Reading a nanobody interface with Ruminococcus HPr, swap by swap

The target is an HPr family phosphocarrier protein from Ruminococcus: MPRYSIGFHNTKEMLDFVNLANRFEGEIDLKSGVQVVDGKSLMGVLAIAERDRMEMTIYGEDSQALLGEMKNIADVKEIRF

The starting binder is a 118-residue nanobody (VHH): QVQLQESGGGLVQAGGSLRLSCAASGYTFSIYELGWYRQAPGKEREFVAAINTGGRTSYADSVKGRFTISRDNAKNTVYLQMNSLKPEDTAVYYCAAASTLTGITFYWGQGTQVTVSS

Predicted structure:
């Protein structure tokens, strides 16, 4: 399963991300160290996203379309091993 | 414009349960994501649980399976059912509200102490 790195420059990007995530049917996980939060939860995202990049996993159909939209609102990069 | 009041904290033995309540005053309770954060002495405030306007819940890994958040929009109240409590759950618990429609403004309660004895 492809993994992505996501970073937010400000809280507006976080809000835009959460709004976009809530329009998507599948699950979205954001991970920082051992903490995993729901990408559809404003309070969850704000709790872990303030300083560092997170690993994002998108589950479900049309995840590539969602990824394209996310790249317009936040700094998204594919994680390469 | 939203005032939050927590209740239900107290002293409980490890393995026990508590139910926290947070009553909101103000208008349009239904447009807020509601949640709980906690802060132990000397530590940063940390996320515990949240419930959005559609009822979707989110939990910190440390409380998954033990804590349940719920909301009752008719009573303008959010709840946190805490089961299987551990000494590390000892903290001041804060109710919080935020809206995606009003931007990033948070409203915080004054906090309620939860103490879990071993």
């Amino acid at each position: 399963m492809p993994r992505y790195s996501i970073g937010f420059h400000n809280t507006k990007e976080m809000l835009d991300f959460v709004n976009l995530a809530n329009r998507f049917e599948g699950e979205i996980d954001l991970k920082s160290g051992v903490q995993v939060v729901d990408g559809k939860s404003l309070m969850g995202v704000l709790a872990i996203a303030e300083r560092d990049r997170m690993e994002m996993t998108i589950y479900g159909e049309d995840s590539q379309a969602l990824l394209g939209e996310m790249k317009n609102i936040a700094d998204v990069k594919e994680i390469r091993f | 414009q939203v005032q939050l009041q927590e209740s239900g904290g107290g002293l409980v033995q490890a393995g026990g349960s508590l139910r926290l309540s947070c009553a909101a005053s103000g208008y349009t309770f239904s447009i807020y994501e509601l949640g709980w954060y906690r802060q132990a002495p000397g530590k940063e405030r940390e996320f515990v649980a949240a419930i959005n306007t559609g009822g979707r819940t989110s939990y910190a890994d440390s409380v998954k399976g033990r804590f349940t958040i719920s909301r009752d929009n008719a009573k303008n109240t959010v709840y946190l059912q805490m089961n299987s409590l551990k000494p590390e759950d000892t903290a001041v618990y804060y109710c919080a509200a935020a809206s995606t429609l009003t931007g990033i403004t948070f409203y915080w309660g004054q906090g309620t102490q939860v103490t879990v004895s071993s």

The site centers on the target's Leu42 and Met43, with Thr11, Leu15, Asn19 and Leu46 on nearby helices and a charged patch of Glu27, Asp38 and Lys40. At the start, the binder's Glu33 hydrogen bonds to target Ser41 and the backbone of Leu42 and Met43. Binder Tyr37, Phe47, Ala50, Ala96 and Phe106 gather around Met43, while CDR2 faces the charged patch.

All structures and binding outcomes here are computed predictions, and none comes from an assay. Numbering runs sequentially along each chain, with no antibody scheme. Every swap is in the binder, and each variant is compared with the baseline, the best design up to that point.

The leucine 34 to alanine variant looks, in the model, like neither a better nor a worse binder than the baseline. Either side chain only grazes target Met43, so this CDR1 leucine seems to offer the interface little. Leu34 stays.

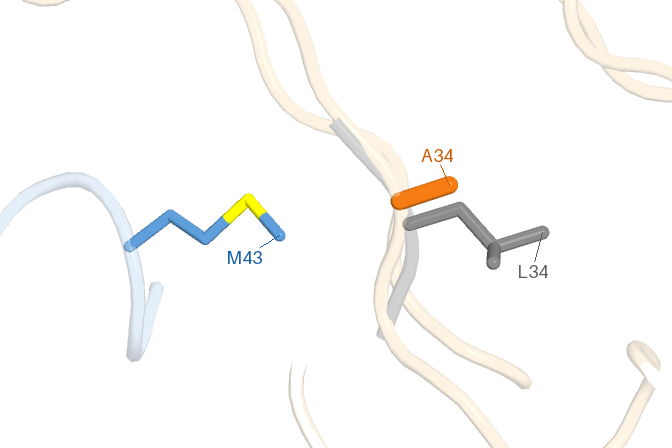
Leucine 34 to alanine near target Met43, with the old side chain gray, the new one orange and target residues blue. These views use one predicted model apiece and draw its polar contacts as dashes; the discussion ignores those that don't recur across predictions.

With threonine 57 to lysine and alanine 96 to threonine, predicted recognition of the target is about equal to the baseline's. Lys57 loses a faint contact with target Asp38, despite its complementary charge. Thr96 rests against target Met43 as alanine does, and binder Thr100 gains a hydrogen bond to target Asn19. Neither swap is kept.

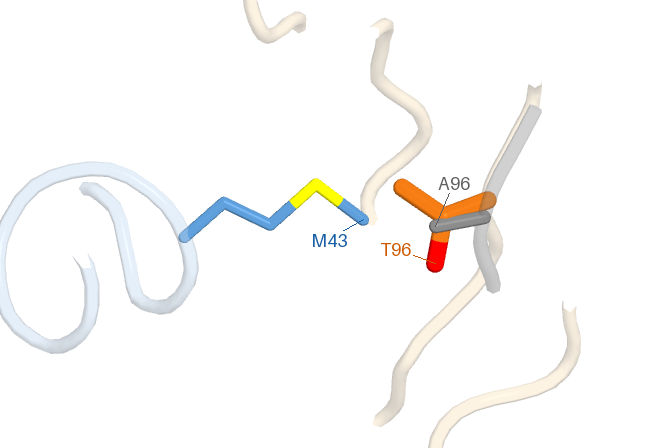
Alanine 96 to threonine beside target Met43.

With glycine 35 to aspartate and isoleucine 104 to phenylalanine, modelled binding appears diminished. In the baseline, Gly35 skims target Met43 and Ile104 lies against target Thr11, but the variant has no reliable docking arrangement. A charge beside greasy Met43 could be costly, as could the larger ring at 104. This pair cannot separate them, and both are dropped.

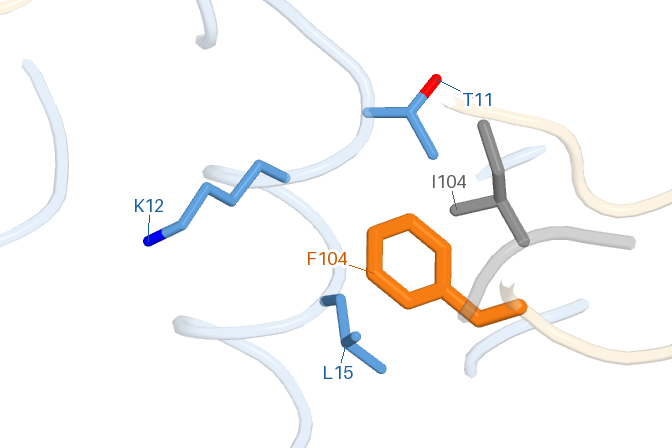
Isoleucine 104 to phenylalanine, with target Thr11, Lys12 and Leu15.

For threonine 100 to valine with phenylalanine 106 to glutamate, the computed verdict is beneficial. Val100 touches target Leu15 and Leu42 more lightly than threonine does, and Glu106 gives up the ring's packing on target Met43 and Leu46. Elsewhere, binder Ala98 settles against target Leu42 and binder Ser58 against target Asp38, while binder Phe47 and Ile104 lose some packing. Valine suits a leucine surface, but these contacts do not really explain the gain. Both swaps enter the baseline.

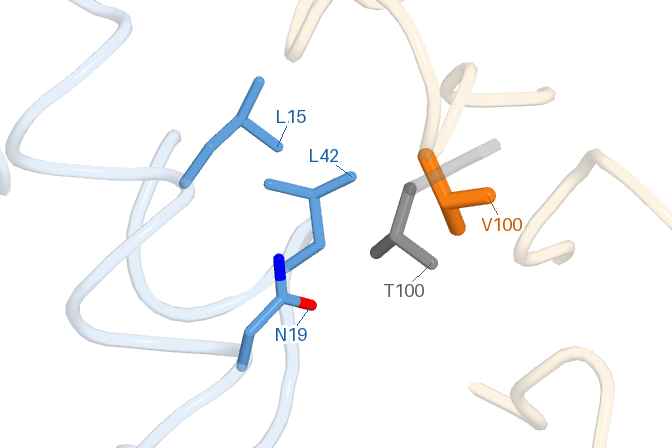
Threonine 100 to valine, with target Leu15, Asn19 and Leu42.

Asparagine 52 to threonine with glycine 103 to leucine gives a worse predicted binder. Position 52 moves from the fringe of target Asn22 onto Asp38 and Ser41. Leu103 presses against target Leu15 and Asn19, where glycine only skims the helices. The pose shifts, and although binder Arg56 gains a salt bridge to target Asp29, binder Tyr37 loses its hydrogen bond to the target Met43 backbone and binder Glu44 its salt bridge to target Arg51. The new contacts seem not to repay those losses, so the baseline stands.

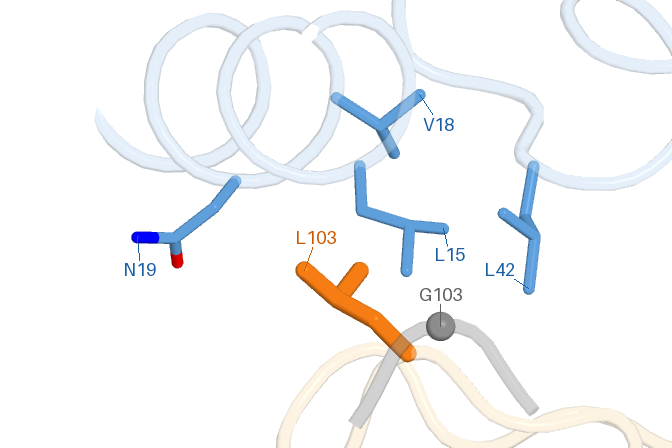
Glycine 103 to leucine, with the old binder laid onto the new pose, near target Leu15, Val18, Asn19 and Leu42.

Against the baseline, glycine 35 to proline with asparagine 52 to serine is predicted to be far weaker. The original residues only brush target Met43 and Asn22 respectively, yet no dependable pose emerges. Proline may distort the strand at 35, though the serine's share is unknown. Neither is kept.

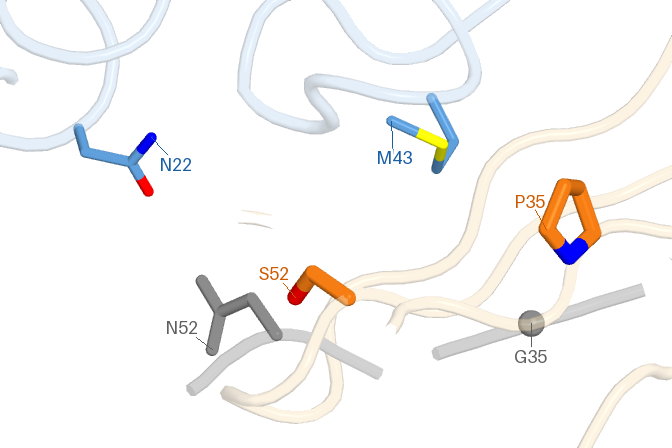
Glycine 35 to proline and asparagine 52 to serine, with target Asn22 and Met43.

The variant with leucine 101 to isoleucine and glycine 103 to aspartate looks like a worse binder in the model. Both CDR3 positions lose their light contacts, 101 with target Leu15 and 103 with target Thr11, Leu15, Leu42 and Leu46. That largely hydrophobic surface is an unlikely home for a carboxylate, although the isoleucine may contribute too. Both are dropped.

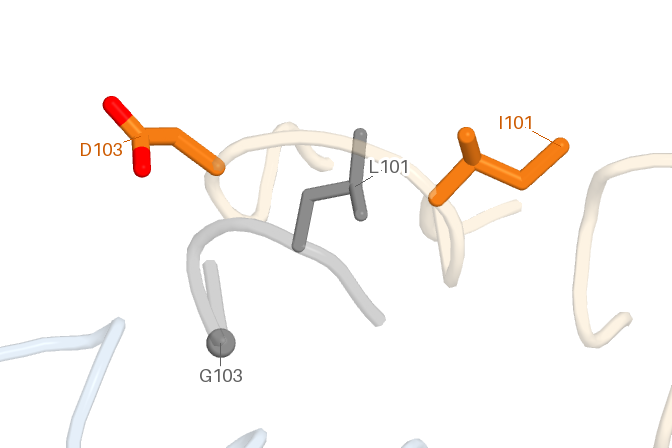
Leucine 101 to isoleucine and glycine 103 to aspartate, with the old binder laid onto the new pose.

In the serine 58 to asparagine variant, predicted recognition is poorer than the baseline's. Ser58 hydrogen bonds to target Asp38, whereas Asn58 lies against Asp38 and Ser41 without making that bond. The short hydroxyl probably has a reach and angle that the longer amide cannot match. Ser58 stays.

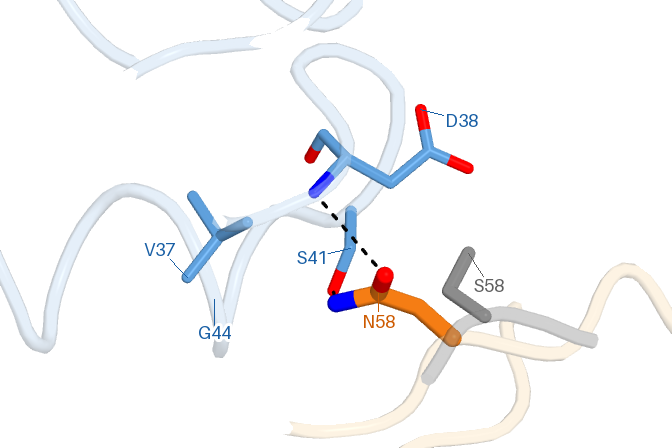
Serine 58 to asparagine, with target Val37, Asp38, Ser41 and Gly44.

With glycine 103 to leucine alone, modelled binding appears greatly diminished. Leucine turns glancing contacts into real packing on target Thr11 and Leu15, so more contact is no guarantee of a better prediction. Since the aspartate variant also loses ground, the loop may need glycine's small size or backbone freedom. Gly103 stays.

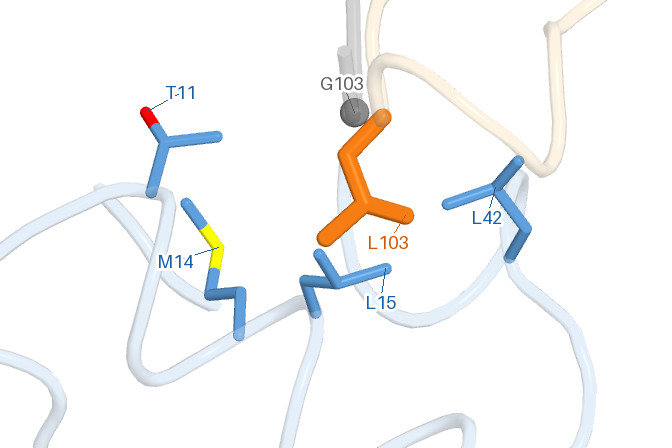
Glycine 103 to leucine, with target Thr11, Met14, Leu15 and Leu42.

For serine 99 to glycine with threonine 102 to glycine, the computed verdict is detrimental. Position 99 no longer brushes target Leu42, nor 102 target Thr11 and Leu15. Binder Val100 and Ile104 pick up packing on that helix, but the salt bridge from binder Glu44 to target Arg51 goes. The extra glycines may leave CDR3 too floppy, and neither is kept.

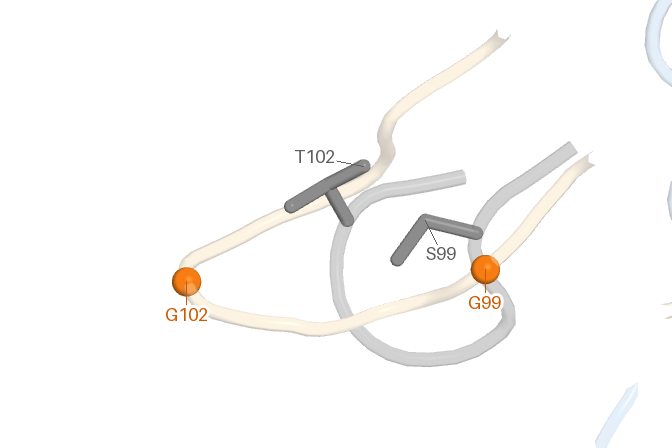
Serine 99 to glycine and threonine 102 to glycine, with the old binder laid onto the new pose.

Arginine 56 to asparagine with serine 99 to leucine gives a far worse predicted binder. Arg56 forms a salt bridge with target Asp38 and lies along target Lys40, despite their like charges, while Ser99 just reaches target Leu42. The variant cannot be placed with confidence. Losing the charge is a plausible cause, but the bulkier leucine is confounded with it. The baseline stands.

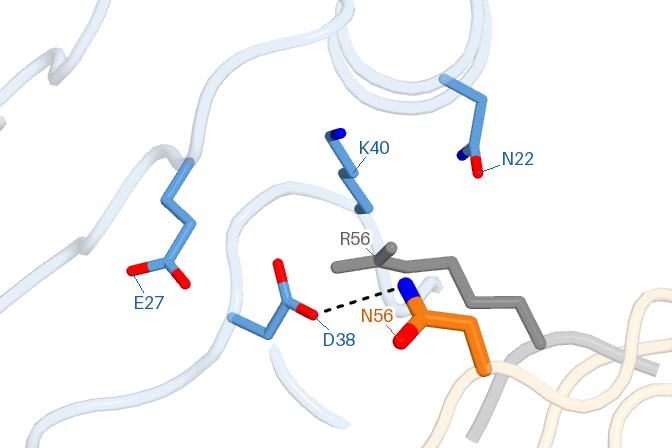
Arginine 56 to asparagine, with target Asn22, Glu27, Asp38 and Lys40.

Against the baseline, alanine 96 to serine is predicted to be weaker. Both residues only graze target Met43, and binder Val100 and Ile104 actually gain packing, so the contacts leave this unexplained. Polarity alone is a doubtful answer, since threonine is tolerated here in the earlier pair. Ala96 stays.

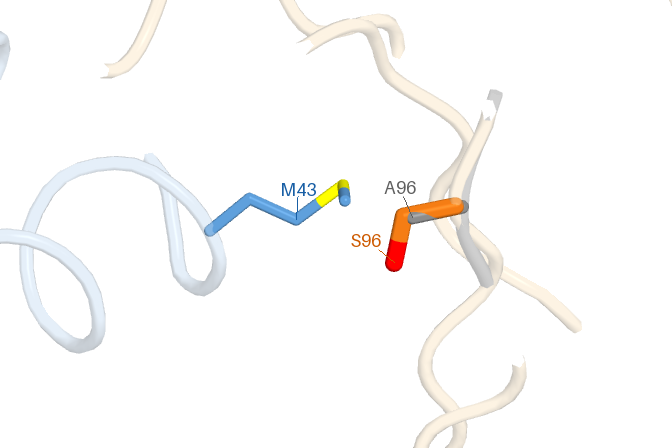
Alanine 96 to serine beside target Met43.

The threonine 57 to tyrosine variant looks like a better binder in the model. Tyrosine, like threonine, makes only marginal contact with target Asp38, so no new interaction accounts for it. It might steady CDR2 between Arg56 and Ser58, but that is a guess. Tyr57 joins the baseline.

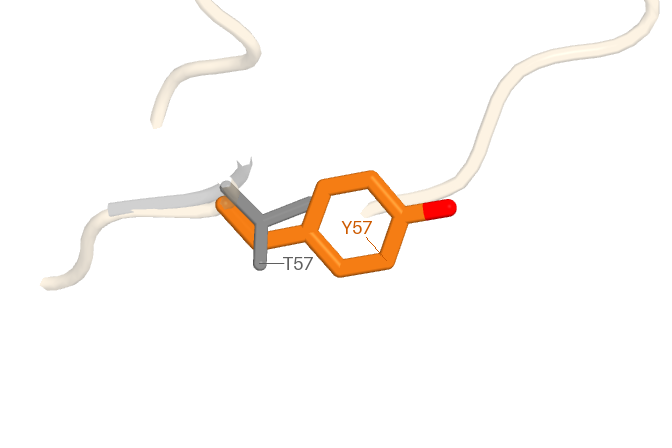
Threonine 57 to tyrosine in the binder's CDR2.

In the arginine 56 to glycine variant, predicted recognition is far poorer than the baseline's. Arginine here bridges target Glu27 and Asp38 and packs along Lys40, and glycine keeps none of that. This single swap suggests that the acidic patch needs a long, positive side chain. Arg56 stays.

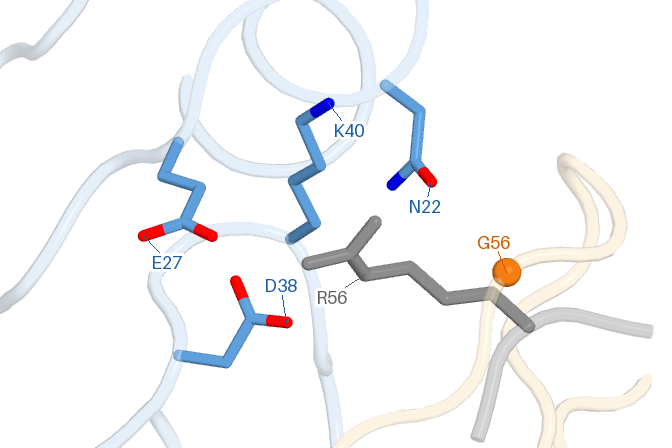
Arginine 56 to glycine, with target Asn22, Glu27, Asp38 and Lys40.

With alanine 97 to isoleucine and alanine 98 to valine, modelled binding appears enhanced. Position 97 has no lasting target contact either way, while 98 switches from target Leu42 to Met43. Binder Tyr32 now packs against target Leu15 and Leu42 and hydrogen bonds to Asn19, though binder Glu33 and Ala50 lose some packing. The branched side chains may reshape the base of CDR3 and bring Tyr32 into play. Both enter the baseline, with the credit shared.

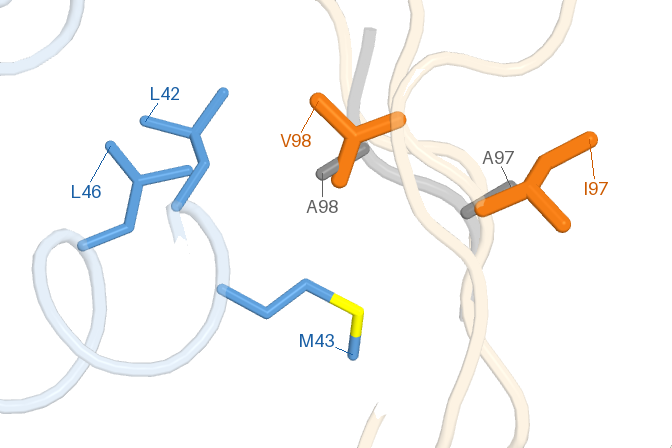
Alanine 97 to isoleucine and alanine 98 to valine, with target Leu42, Met43 and Leu46.

For tyrosine 32 to methionine with valine 98 to threonine, the computed verdict is strongly detrimental. Met32 keeps neither the ring's packing on target Leu15 and Leu42 nor the hydroxyl's bond to Asn19. Thr98 moves from target Met43 back to Leu42, and binder Val100 and Ile104 lose packing on target Leu15 and Thr11. The pair seems to undo much of the previous rearrangement, and both swaps are dropped.

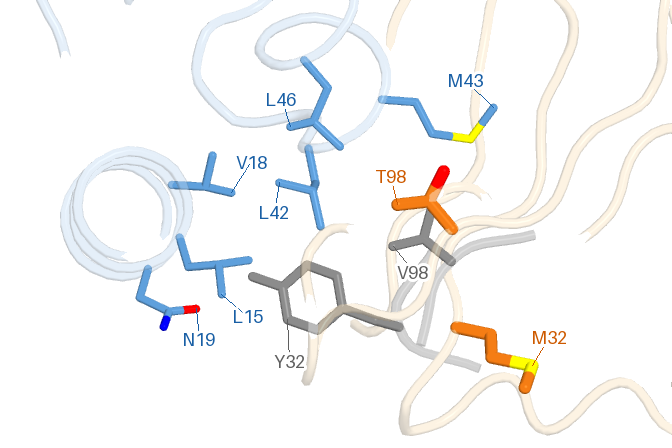
Tyrosine 32 to methionine and valine 98 to threonine, with target Leu15, Asn19, Leu42 and Met43.

Isoleucine 31 to leucine gives no real change in predicted binding. Neither side chain holds a target contact, which fits a neutral result, although neighboring Tyr32 adds packing on target Val18 and Asn19. Ile31 stays.

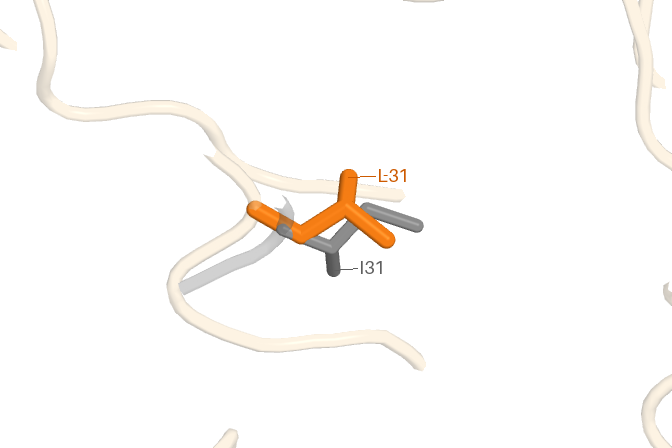
Isoleucine 31 to leucine in the binder's CDR1.

Against the baseline, arginine 56 to proline is predicted to be far weaker, with no trustworthy pose. Proline cannot replace the salt bridges to target Glu27 and Asp38, and it may also strain CDR2. Like asparagine and glycine, it lacks arginine's charge and reach. Arg56 stays.

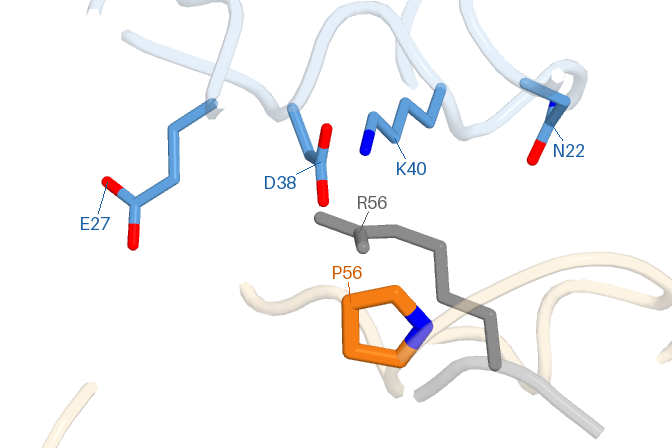
Arginine 56 to proline, with target Asn22, Glu27, Asp38 and Lys40.

The glycine 35 to leucine variant looks like a far worse binder in the model. Glycine sits just within reach of target Met43, and leucine leaves no convincing pose. With the aspartate and proline variants also faring poorly, the likeliest reading is that Met43 needs the space glycine leaves empty. Gly35 stays.

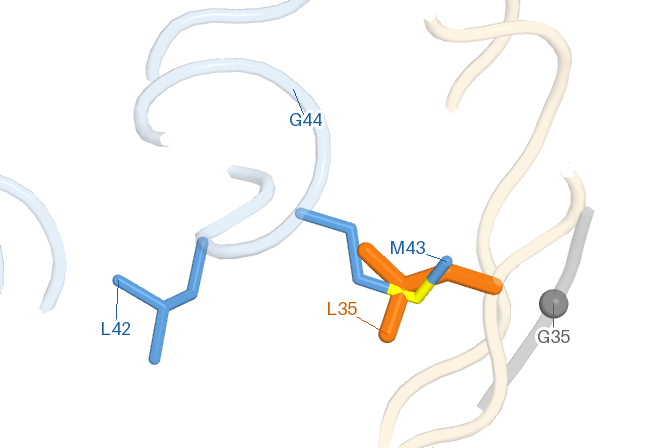
Glycine 35 to leucine, laid onto the baseline's pose, with target Leu42, Met43 and Gly44.

The best design overall carries threonine 57 to tyrosine, alanine 97 to isoleucine, alanine 98 to valine, threonine 100 to valine and phenylalanine 106 to glutamate. It is predicted to bind far better than the start, with a confidently modelled interface.

Its sequence is: QVQLQESGGGLVQAGGSLRLSCAASGYTFSIYELGWYRQAPGKEREFVAAINTGGRYSYADSVKGRFTISRDNAKNTVYLQMNSLKPEDTAVYYCAIVSVLTGITEYWGQGTQVTVSS

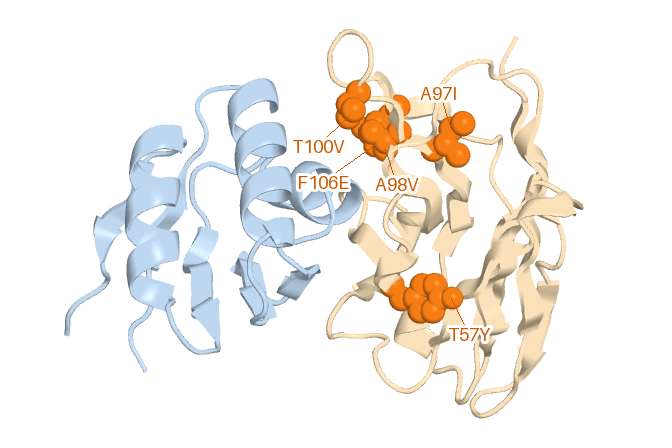
The final complex, with the target pale blue, the binder pale orange and side chains that differ from the start as orange spheres.

The predictions favor a binder that makes room for target Met43. That means glycine at binder position 35, with Tyr37, Phe47 and Val98 packing around the methionine, and Glu33 and Tyr37 hydrogen bonding to its backbone. Of these, Glu33, Tyr37 and Phe47 are never varied, so their importance rests on contacts alone.

On the target's helices, the predictions favor hydrophobic cover for Leu15, Leu42 and Leu46, supplied between binder Tyr32, Val100 and Ile104, with Tyr32's hydroxyl reaching target Asn19. At the acidic patch they favor arginine at 56 for target Glu27 and Asp38, and a short hydroxyl at 58 for Asp38. Tyr57 helps for unclear reasons, while Ile97 with Val98, and Val100 with Glu106, are supported only as pairs.

They disfavor filling the glycines at 35 and 103, replacing Arg56 with an uncharged residue, lengthening Ser58 to asparagine, putting serine at 96, and adding glycines at 99 and 102 together. Against this target, the space a residue leaves appears to matter as much as the contacts it makes.